Mutating a nanobody against an SseB N-terminal domain protein

The target is an SseB protein N-terminal domain-containing protein from Actinomycetes.

Target sequence: MVLAERISAIYHGSGDGNALVEAFRQSVVLVPLGDADLPLSGTWGGIRWIYAFSSEAELAAFAAARGEADRSWDYATFRGWRLLDVVVAEVGGPAGVALDVAGPRPMMFPPVTGIVPAPVAVDAGAVSHG

Starting nanobody (VHH), numbered sequentially along the chain: QVQLVESGGGLVQAGGSLRLSCTASGYITKFSVMAWYRQAPGKERELVAAIFLNGSAKYADSVKGRFTISRDNTKNTVSLQMDSLKPEDTAVYYCNAALSDYVRDSMLDFWGQGTQVTVSS

Predicted starting complex, target first:
């Protein structure tokens, strides 16, 4: 509920990005598992995006869009902060979280300062000048 | 079907300011990221700034502190406020918008036609 409200506010131009990240960090989400029980992900924009879902319905919509609605789907549950602080850091490159991508209000949590730890943020080292 | 239209480019003296704007038609409410790239003659296109739907922004080191990217999710508009302009900022600036293609684990992006920014000394 709180997470959905924060996302809706962003879409309506009244949202607070910091409040959204905090709401996500406190939420429980479903993370589908792929090969070797690793989080399922896609790569675009030079970033690995871990798929996460706020409900079984959102995961089911994703599975249906990929032609996989009939299979039993393995997933793990995580608090959002564990995804952002731990799982992303273990990917071995720039990584973020893509929430509810098959739904009406998808949301991205990119690997930037304030969302993921500084060692894995793509904007870390902002004091250096090129 | 999706079209991006840039505006706001032009000629300005060093130290001056310009504001670029880009409006997208079509199903923009699902664009995960909107961005500005630039390309100077004889150089590769480079990212200038990007802004995600949640308001997070990322800047090239060369423009940090001088440029500010913003988006209006209700009007499908991305803007770039460019202050303290330098001759090396001279380039064609391109609007870019992208959405996830989660079926193919890739992205689908769209580009504007570009708008010229020229900074004279």
């Amino acid at each position: 509920m709180v997470l959905a409200e924060r996302i809706s506010a962003i879409y309506h131009g009244s949202g607070d990005g910091n409040a959204l990240v905090e709401a996500f960090r406190q939420s429980v989400v479903l993370v589908p598992l792929g090969d070797a029980d690793l989080p399922l992900s896609g790569t675009w924009g030079g970033i690995r995006w871990i798929y996460a879902f706020s409900s079984e319905a959102e995961l089911a919509a994703f599975a249906a869009a990929r032609g996989e609605a009939d299979r039993s789907w393995d997933y793990a549950t995580f608090r959002g902060w564990r995804l952002l602080d731990v799982v992303v850091a273990e990917v071995g490159g720039p990584a973020g979280v893509a929430l509810d991508v098959a739904g009406p209000r998808p949301m991205m949590f990119p690997p930037v300062t304030g969302i993921v730890p500084a060692p894995v943020a793509v904007d870390a080292g902002a004091v250096s000048h090129g | 079907q999706v079209q991006l239209v840039e505006s706001g480019g032009g000629l300005v003296q060093a130290g001056g300011s310009l504001r670029l704007s880009c409006t997208a038609s079509g199903y923009i409410t699902k664009f995960s990221v909107m961005a500005w790239y630039r390309q100077a003659p004889g150089k590769e296109r480079e990212l200038v700034a990007a802004i995600f739907l949640n308001g997070s922004a990322k800047y090239a080191d060369s423009v940090k502190g001088r440029f500010t990217i913003s988006r209006d999710n209700t009007k499908n508009t991305v803007s770039l406020q460019m202050d303290s302009l330098k001759p090396e900022d001279t380039a064609v600036y391109y609007c870019n918008a992208a959405l996830s293609d989660y079926v193919r684990d890739s992205m689908l992006d769209f580009w504007g036609q570009g708008t010229q920014v020229t900074v004279s000394s």

All structures and binding effects here are model predictions, and experiments could show something different.

Q: In the binder's CDR3, V103 rests against A65 on a target helix. What does V103D do?

A: Predicted binding is weaker, and the starting sequence remains the parent. The variant cannot be placed reliably on the target, so its contacts are unknown. A carboxylate is probably a poor partner for alanine's methyl group.

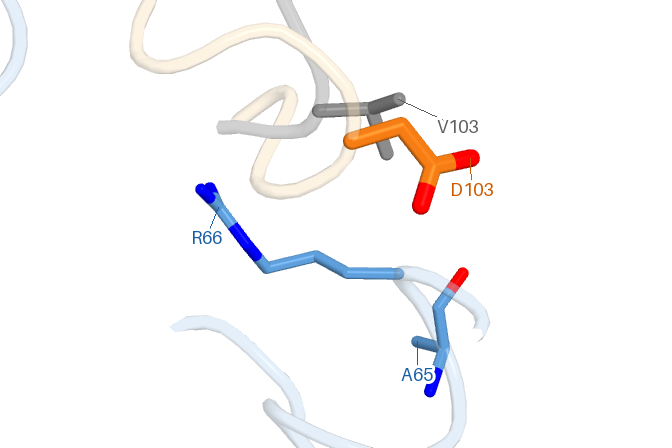
V103D near target A65 and R66, with the old side chain in gray, the new one in orange and target residues in blue. Each close-up shows one of several predicted models, with close polar atoms joined by dashes; some don't hold up in repeat predictions, and the text doesn't count them.

Q: Binder S56, in CDR2, only grazes the target's loop residues P110, V112 and I115. How does S56A fare?

A: Computed binding is about the same, so the parent sequence stays. Alanine makes the same faint contacts, which suggests that the serine hydroxyl contributes little.

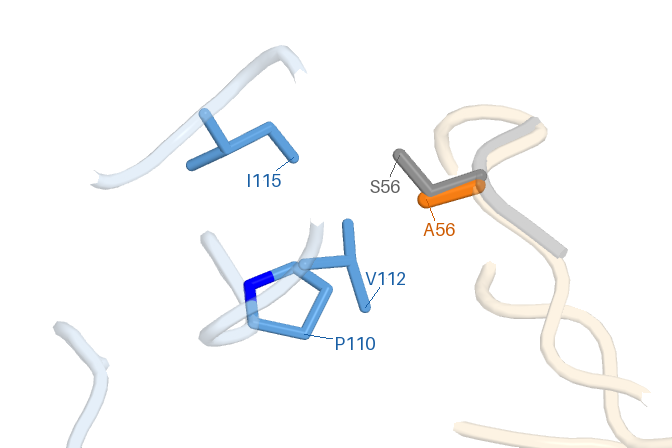
S56A with target P110, V112 and I115.

Q: S32, in the binder's CDR1, lies just within reach of M108 on a target strand. What happens with S32D?

A: The calculation strongly favors it, and D32 joins the parent sequence. Aspartate sits more closely against target M108, but that hardly explains so large a gain. Its negative charge may matter, although no salt bridge appears.

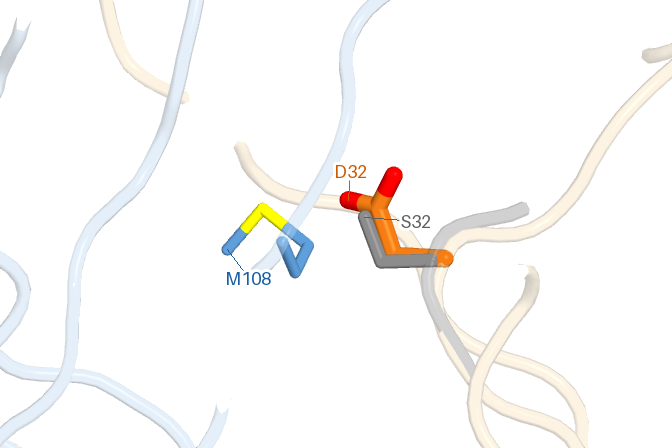
S32D beside target M108.

Q: Binder N54, in CDR2, brushes the target's I10, G17, L20, M107, M108, F109, P110 and I115. What is the effect of N54I?

A: Computed binding goes up, and I54 is carried forward alongside D32. Isoleucine settles against target L20, M107, F109 and I115. These side chains form a hydrophobic patch, which a branched hydrocarbon probably fills better than a polar amide that needs hydrogen-bond partners.

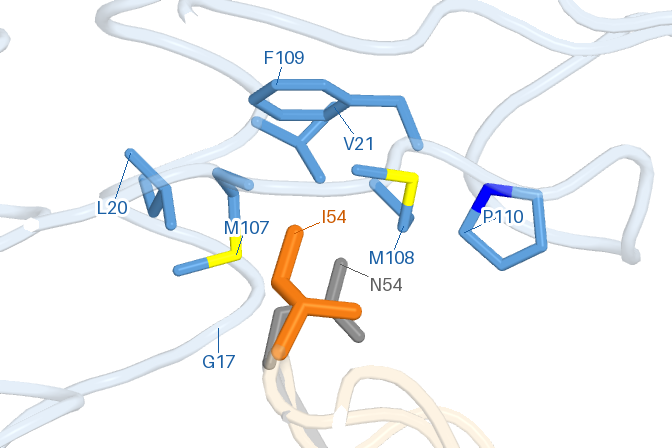
N54I among target G17, L20, V21, M107, M108, F109 and P110.

Q: The binder's K30, in CDR1, leans on Y11 of a target helix. What comes of K30N?

A: The mutation is predicted to be harmless but no help, and K30 stays. Asparagine also lies against target Y11, so this contact seems to need neither lysine's length nor its positive charge.

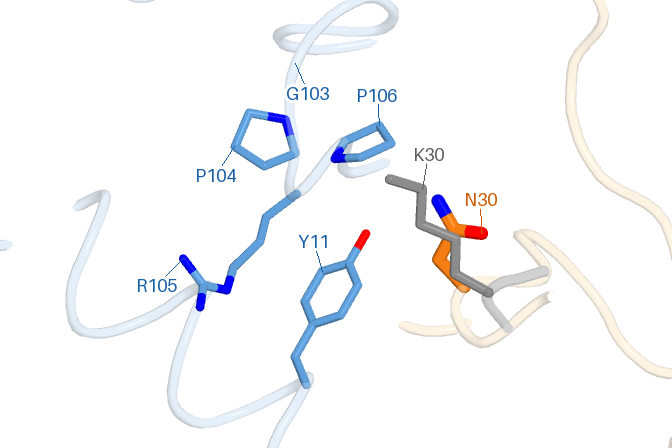
K30N with target Y11, G103, P104, R105 and P106.

Q: Binder Y102, in CDR3, nestles among target Y51, F62, A65, V101 and A102, while its backbone hydrogen-bonds to target R66. How does Y102V compare?

A: It is disfavored by the calculation and is dropped. Valine keeps the backbone bond and touches target F62, R66 and V101, but loses Y51, A65 and A102. The neighboring binder residue V103 also leaves target A65. The large ring probably both fills this pocket and holds the adjoining loop in place.

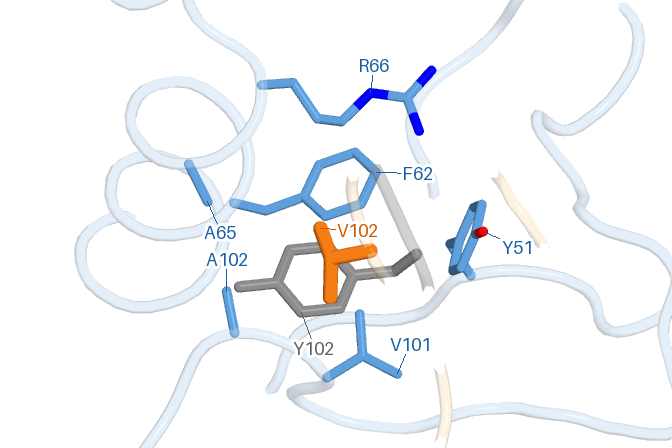
Y102V with target Y51, F62, A65, R66, V101 and A102.

Q: S100, in the binder's CDR3, sits against W44 on a target strand. What does S100I do?

A: Predicted binding hardly changes, and the parent sequence keeps serine. Isoleucine holds on to target W44 and also reaches V101 and M108. The contacts do not explain why this added nonpolar surface brings no gain.

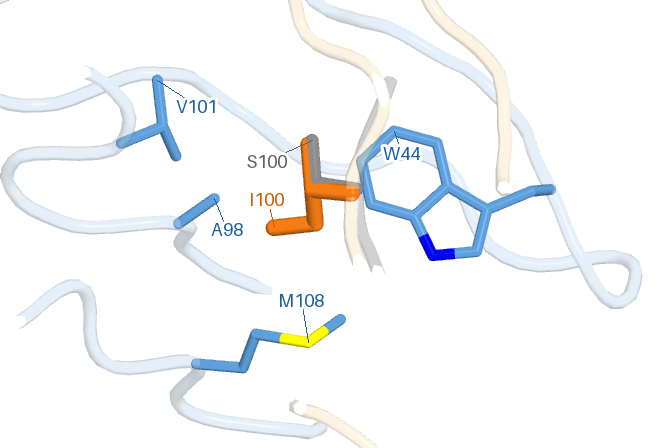
S100I with target W44, A98, V101 and M108.

Q: Binder D105, in CDR3, lies against target G42, hydrogen-bonds to Y51 and forms a salt bridge with R66. What happens with D105W?

A: Computed binding goes down sharply, so D105 is retained. Tryptophan spreads over target L40, S41, G42, Y51 and R66, but the hydrogen bond and salt bridge are gone, and binder V103 loses target A65. Broader contact apparently cannot replace a well-placed carboxylate, and the bulky ring may also disturb the loop.

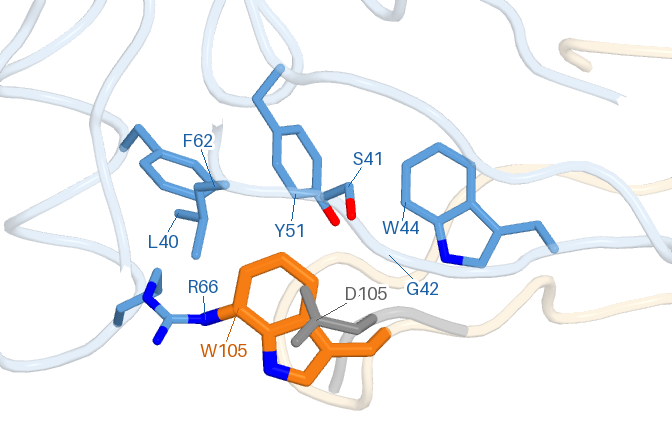
D105W with target L40, S41, G42, W44, Y51, F62 and R66.

Q: Back at binder V103, which touches target A65, how does V103I fare?

A: The calculation finds little difference, and valine stays. Isoleucine keeps the contact with target A65, while the binder's framework residue K64 gains a hydrogen bond to the backbone of target D123, without net benefit. Together with V103D, this suggests that the position prefers a nonpolar side chain but gains nothing from an extra carbon.

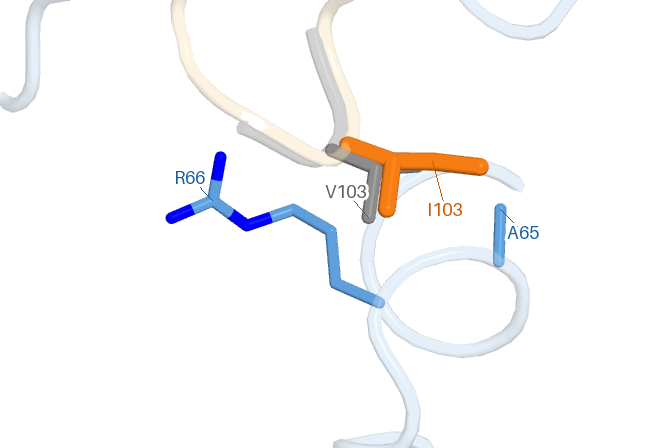
V103I near target A65 and R66.

Q: In the binder's CDR2, F52 lies against the target's W49 and P110. What is the effect of F52Q?

A: It is predicted to be very harmful and is discarded. No dependable bound arrangement emerges, so the glutamine's contacts cannot be described. Tryptophan and proline both offer ring faces that suit an aromatic partner, and a flexible polar amide probably cannot anchor the loop there.

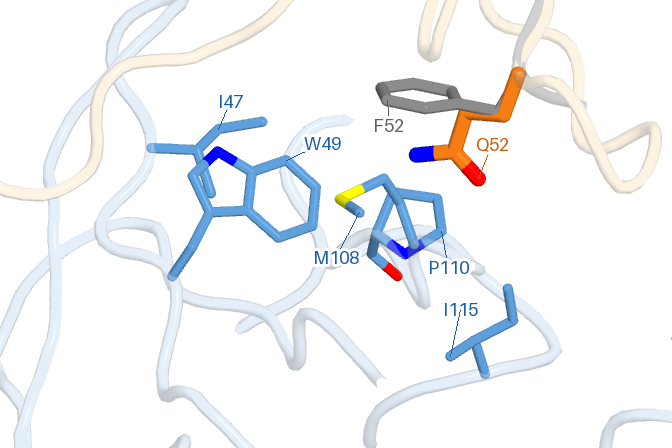
F52Q, laid onto the parent's pose, with target I47, W49, M108, P110 and I115.

Q: What about Y102T, which replaces the binder tyrosine lodged among target Y51, F62, A65, V101 and A102?

A: Predicted binding is weaker, and Y102 remains. Threonine keeps the backbone hydrogen bond to target R66 and touches F62 and V101, but misses Y51, A65 and A102. Binder V103 again loses target A65. Valine and threonine have similar shapes but differ in polarity, so their shared loss points to the missing size and reach of the ring.

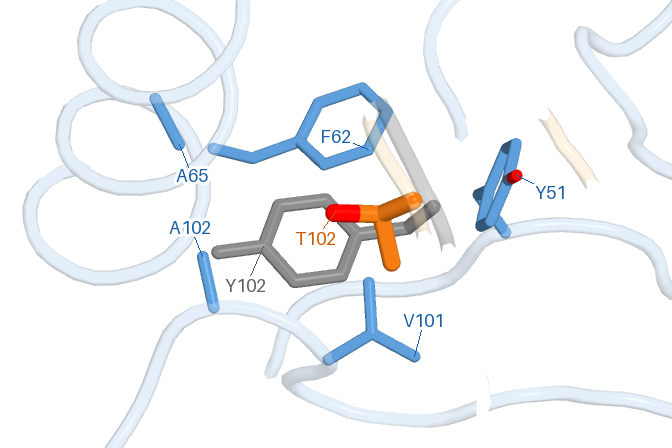
Y102T with target Y51, F62, A65, V101 and A102.

Q: Binder L53, in CDR2, fits against target I10, Y11 and M107. What comes of L53W?

A: The calculation strongly disfavors it, so leucine stays. Tryptophan contacts target I10, L20 and M107 and hydrogen-bonds to the backbone of M108, but it loses Y11 and the nanobody shifts on the target. Binder K30 picks up target I10 and M107, and binder F52 trades target W49 for V112. Binder I54 is drawn away from target L20 and M107. The indole is probably too large for this space, making its own contacts at its neighbors' expense.

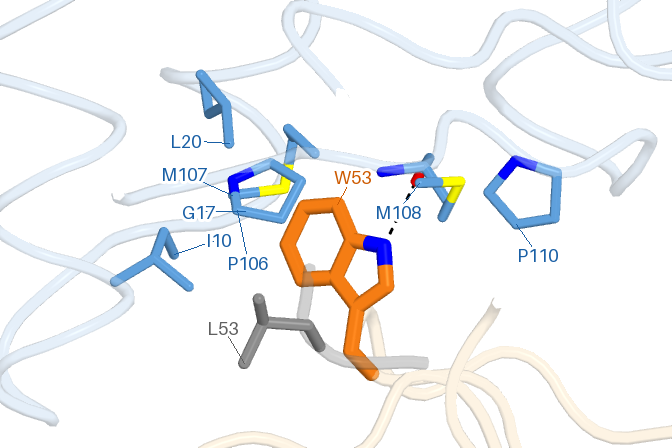
L53W with target I10, G17, L20, P106, M107, M108 and P110.

Q: S106, in the binder's CDR3, skims the target's T43 and W44. How does S106I compare?

A: Computed binding goes down, and the mutation is left out. Isoleucine makes only glancing contact with target W44, so the contacts explain little. It may leave a hydrophobic group exposed to water, or its branching may suit the loop's shape poorly.

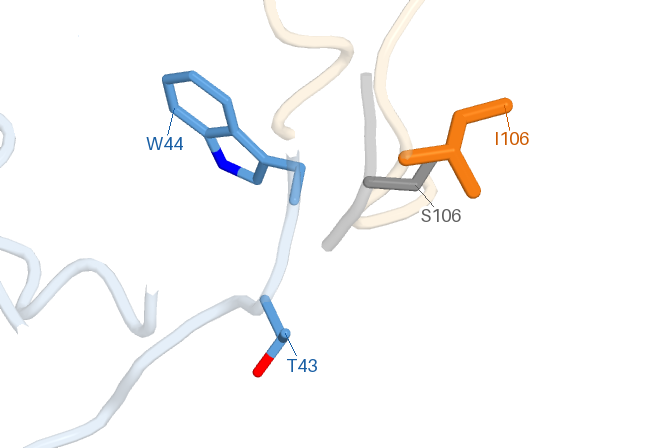
S106I beside target T43 and W44.

Q: Binder K58, in CDR2, rests on V122 of a target helix. What does K58I do?

A: The mutation is predicted to be helpful, and I58 joins D32 and I54 in the parent sequence. Isoleucine keeps target V122 and adds V112 from a nearby loop. These valines offer nothing to a positive charge, so a compact hydrophobic side chain is probably the better match.

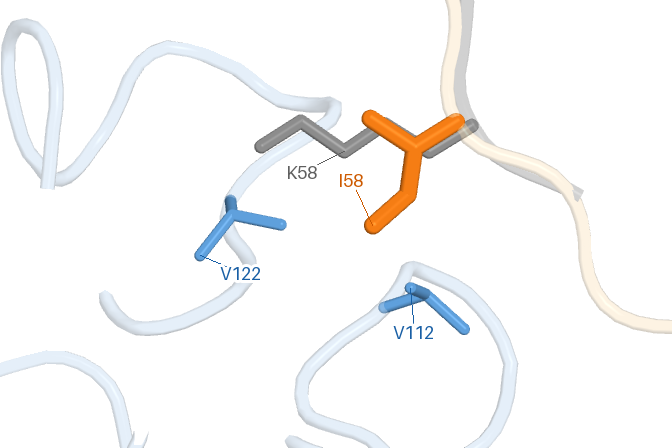
K58I with target V112 and V122.

Q: The binder's D32, introduced earlier, sits against target M108. What happens with D32N?

A: Predicted binding is weaker, so aspartate is kept. Asparagine still touches target M108, and binder F52 now reaches that residue too. Because asparagine is nearly the same shape as aspartate but neutral, the result suggests that the charge matters more than the methionine contact. The contacts do not show what that charge acts on.

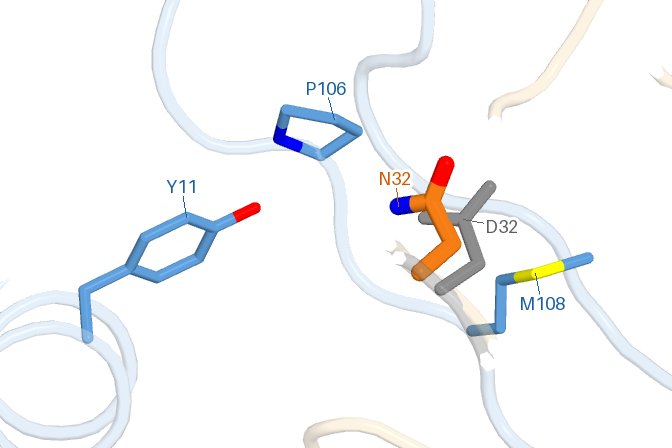
D32N with target Y11, P106 and M108.

Q: Returning to binder S56, at the fringe of target P110, V112 and I115, what is the effect of S56T?

A: Computed binding is essentially unchanged, and S56 stays. Threonine makes firmer contact with target V112 and I115, plausibly through its added methyl group. With serine, alanine and threonine performing alike, this position seems tolerant of small residues.

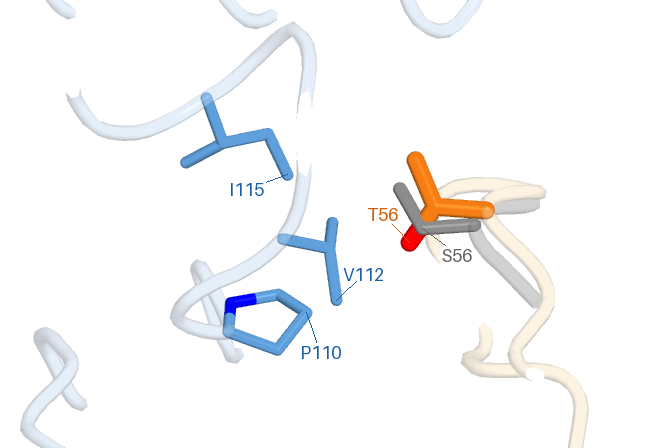
S56T with target P110, V112 and I115.

Q: How does D105G fare, replacing the binder aspartate that touches target G42 and bonds to Y51 and R66?

A: It is disfavored by the calculation and is not adopted. Glycine has only faint contact with target G42, T43 and Y51, and both polar bonds disappear. Since glycine adds no bulk, the loss supports a role for the carboxylate itself, though a looser loop could contribute. The larger drop with tryptophan may reflect crowding on top of the lost bonds.

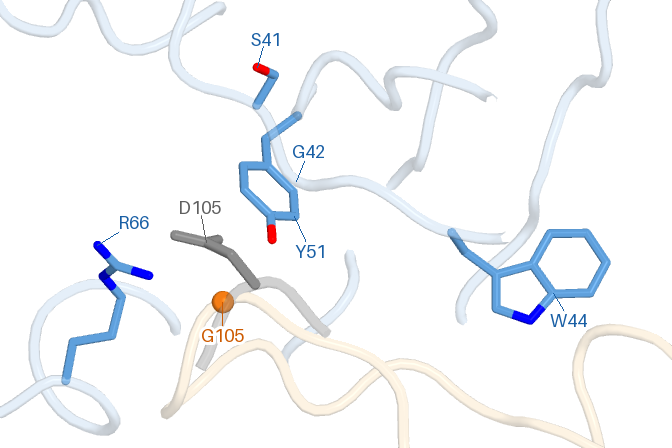
D105G with target S41, G42, W44, Y51 and R66.

Q: Which design comes out best overall?

A: It is the nanobody carrying S32D, N54I and K58I. Its predicted binding is much stronger than that of the starting design, and its interface is modelled with confidence.

Final sequence: QVQLVESGGGLVQAGGSLRLSCTASGYITKFDVMAWYRQAPGKERELVAAIFLIGSAIYADSVKGRFTISRDNTKNTVSLQMDSLKPEDTAVYYCNAALSDYVRDSMLDFWGQGTQVTVSS

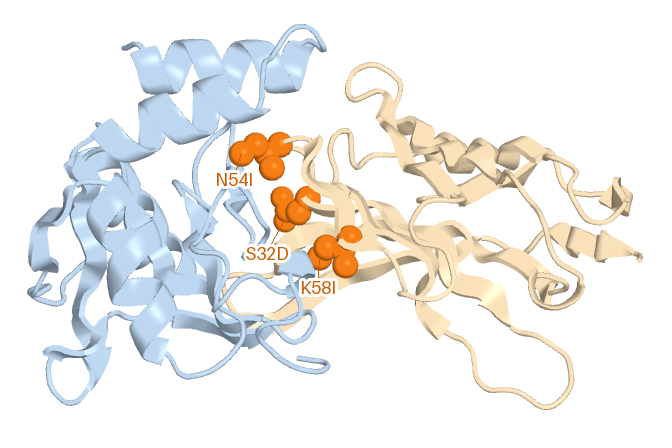
The whole final complex, with the target in pale blue, the binder in pale orange and the side chains that differ from the start as orange spheres.

Q: What does this target want from a binder?

A: In CDR2, the predictions favor hydrophobic side chains of fitting size. Binder F52 supplies an aromatic ring for target W49 and P110, and binder L53 a medium aliphatic group for target I10, Y11 and M107. Binder I54 covers target L20, M107, F109 and I115, while binder I58 spans target V112 and V122.

In CDR3, they favor the large ring of Y102 in the pocket around target Y51 and F62, valine or isoleucine at 103 against target A65, and the carboxylate of D105 paired with target Y51 and R66. In CDR1, aspartate at 32 is preferred to serine or asparagine, probably for its charge.

Binder positions 30, 56 and 100 tolerate the substitutions tried, with no computed gain. Other modelled contacts are untested: binder N73 bonds to the backbone of target I10, binder T74 meets target H12, and binder M107 lies against target W44.

The predictions argue against a polar amide at binder position 52, tryptophan at 53, small residues at 102, aspartate at 103, losing the carboxylate at 32 or 105, and isoleucine at 106. Extra contact alone is a poor guide: added hydrophobic surface is favored where it replaces a polar group facing a nonpolar patch, as at 54 and 58, and disfavored where it displaces neighbors or removes a salt bridge.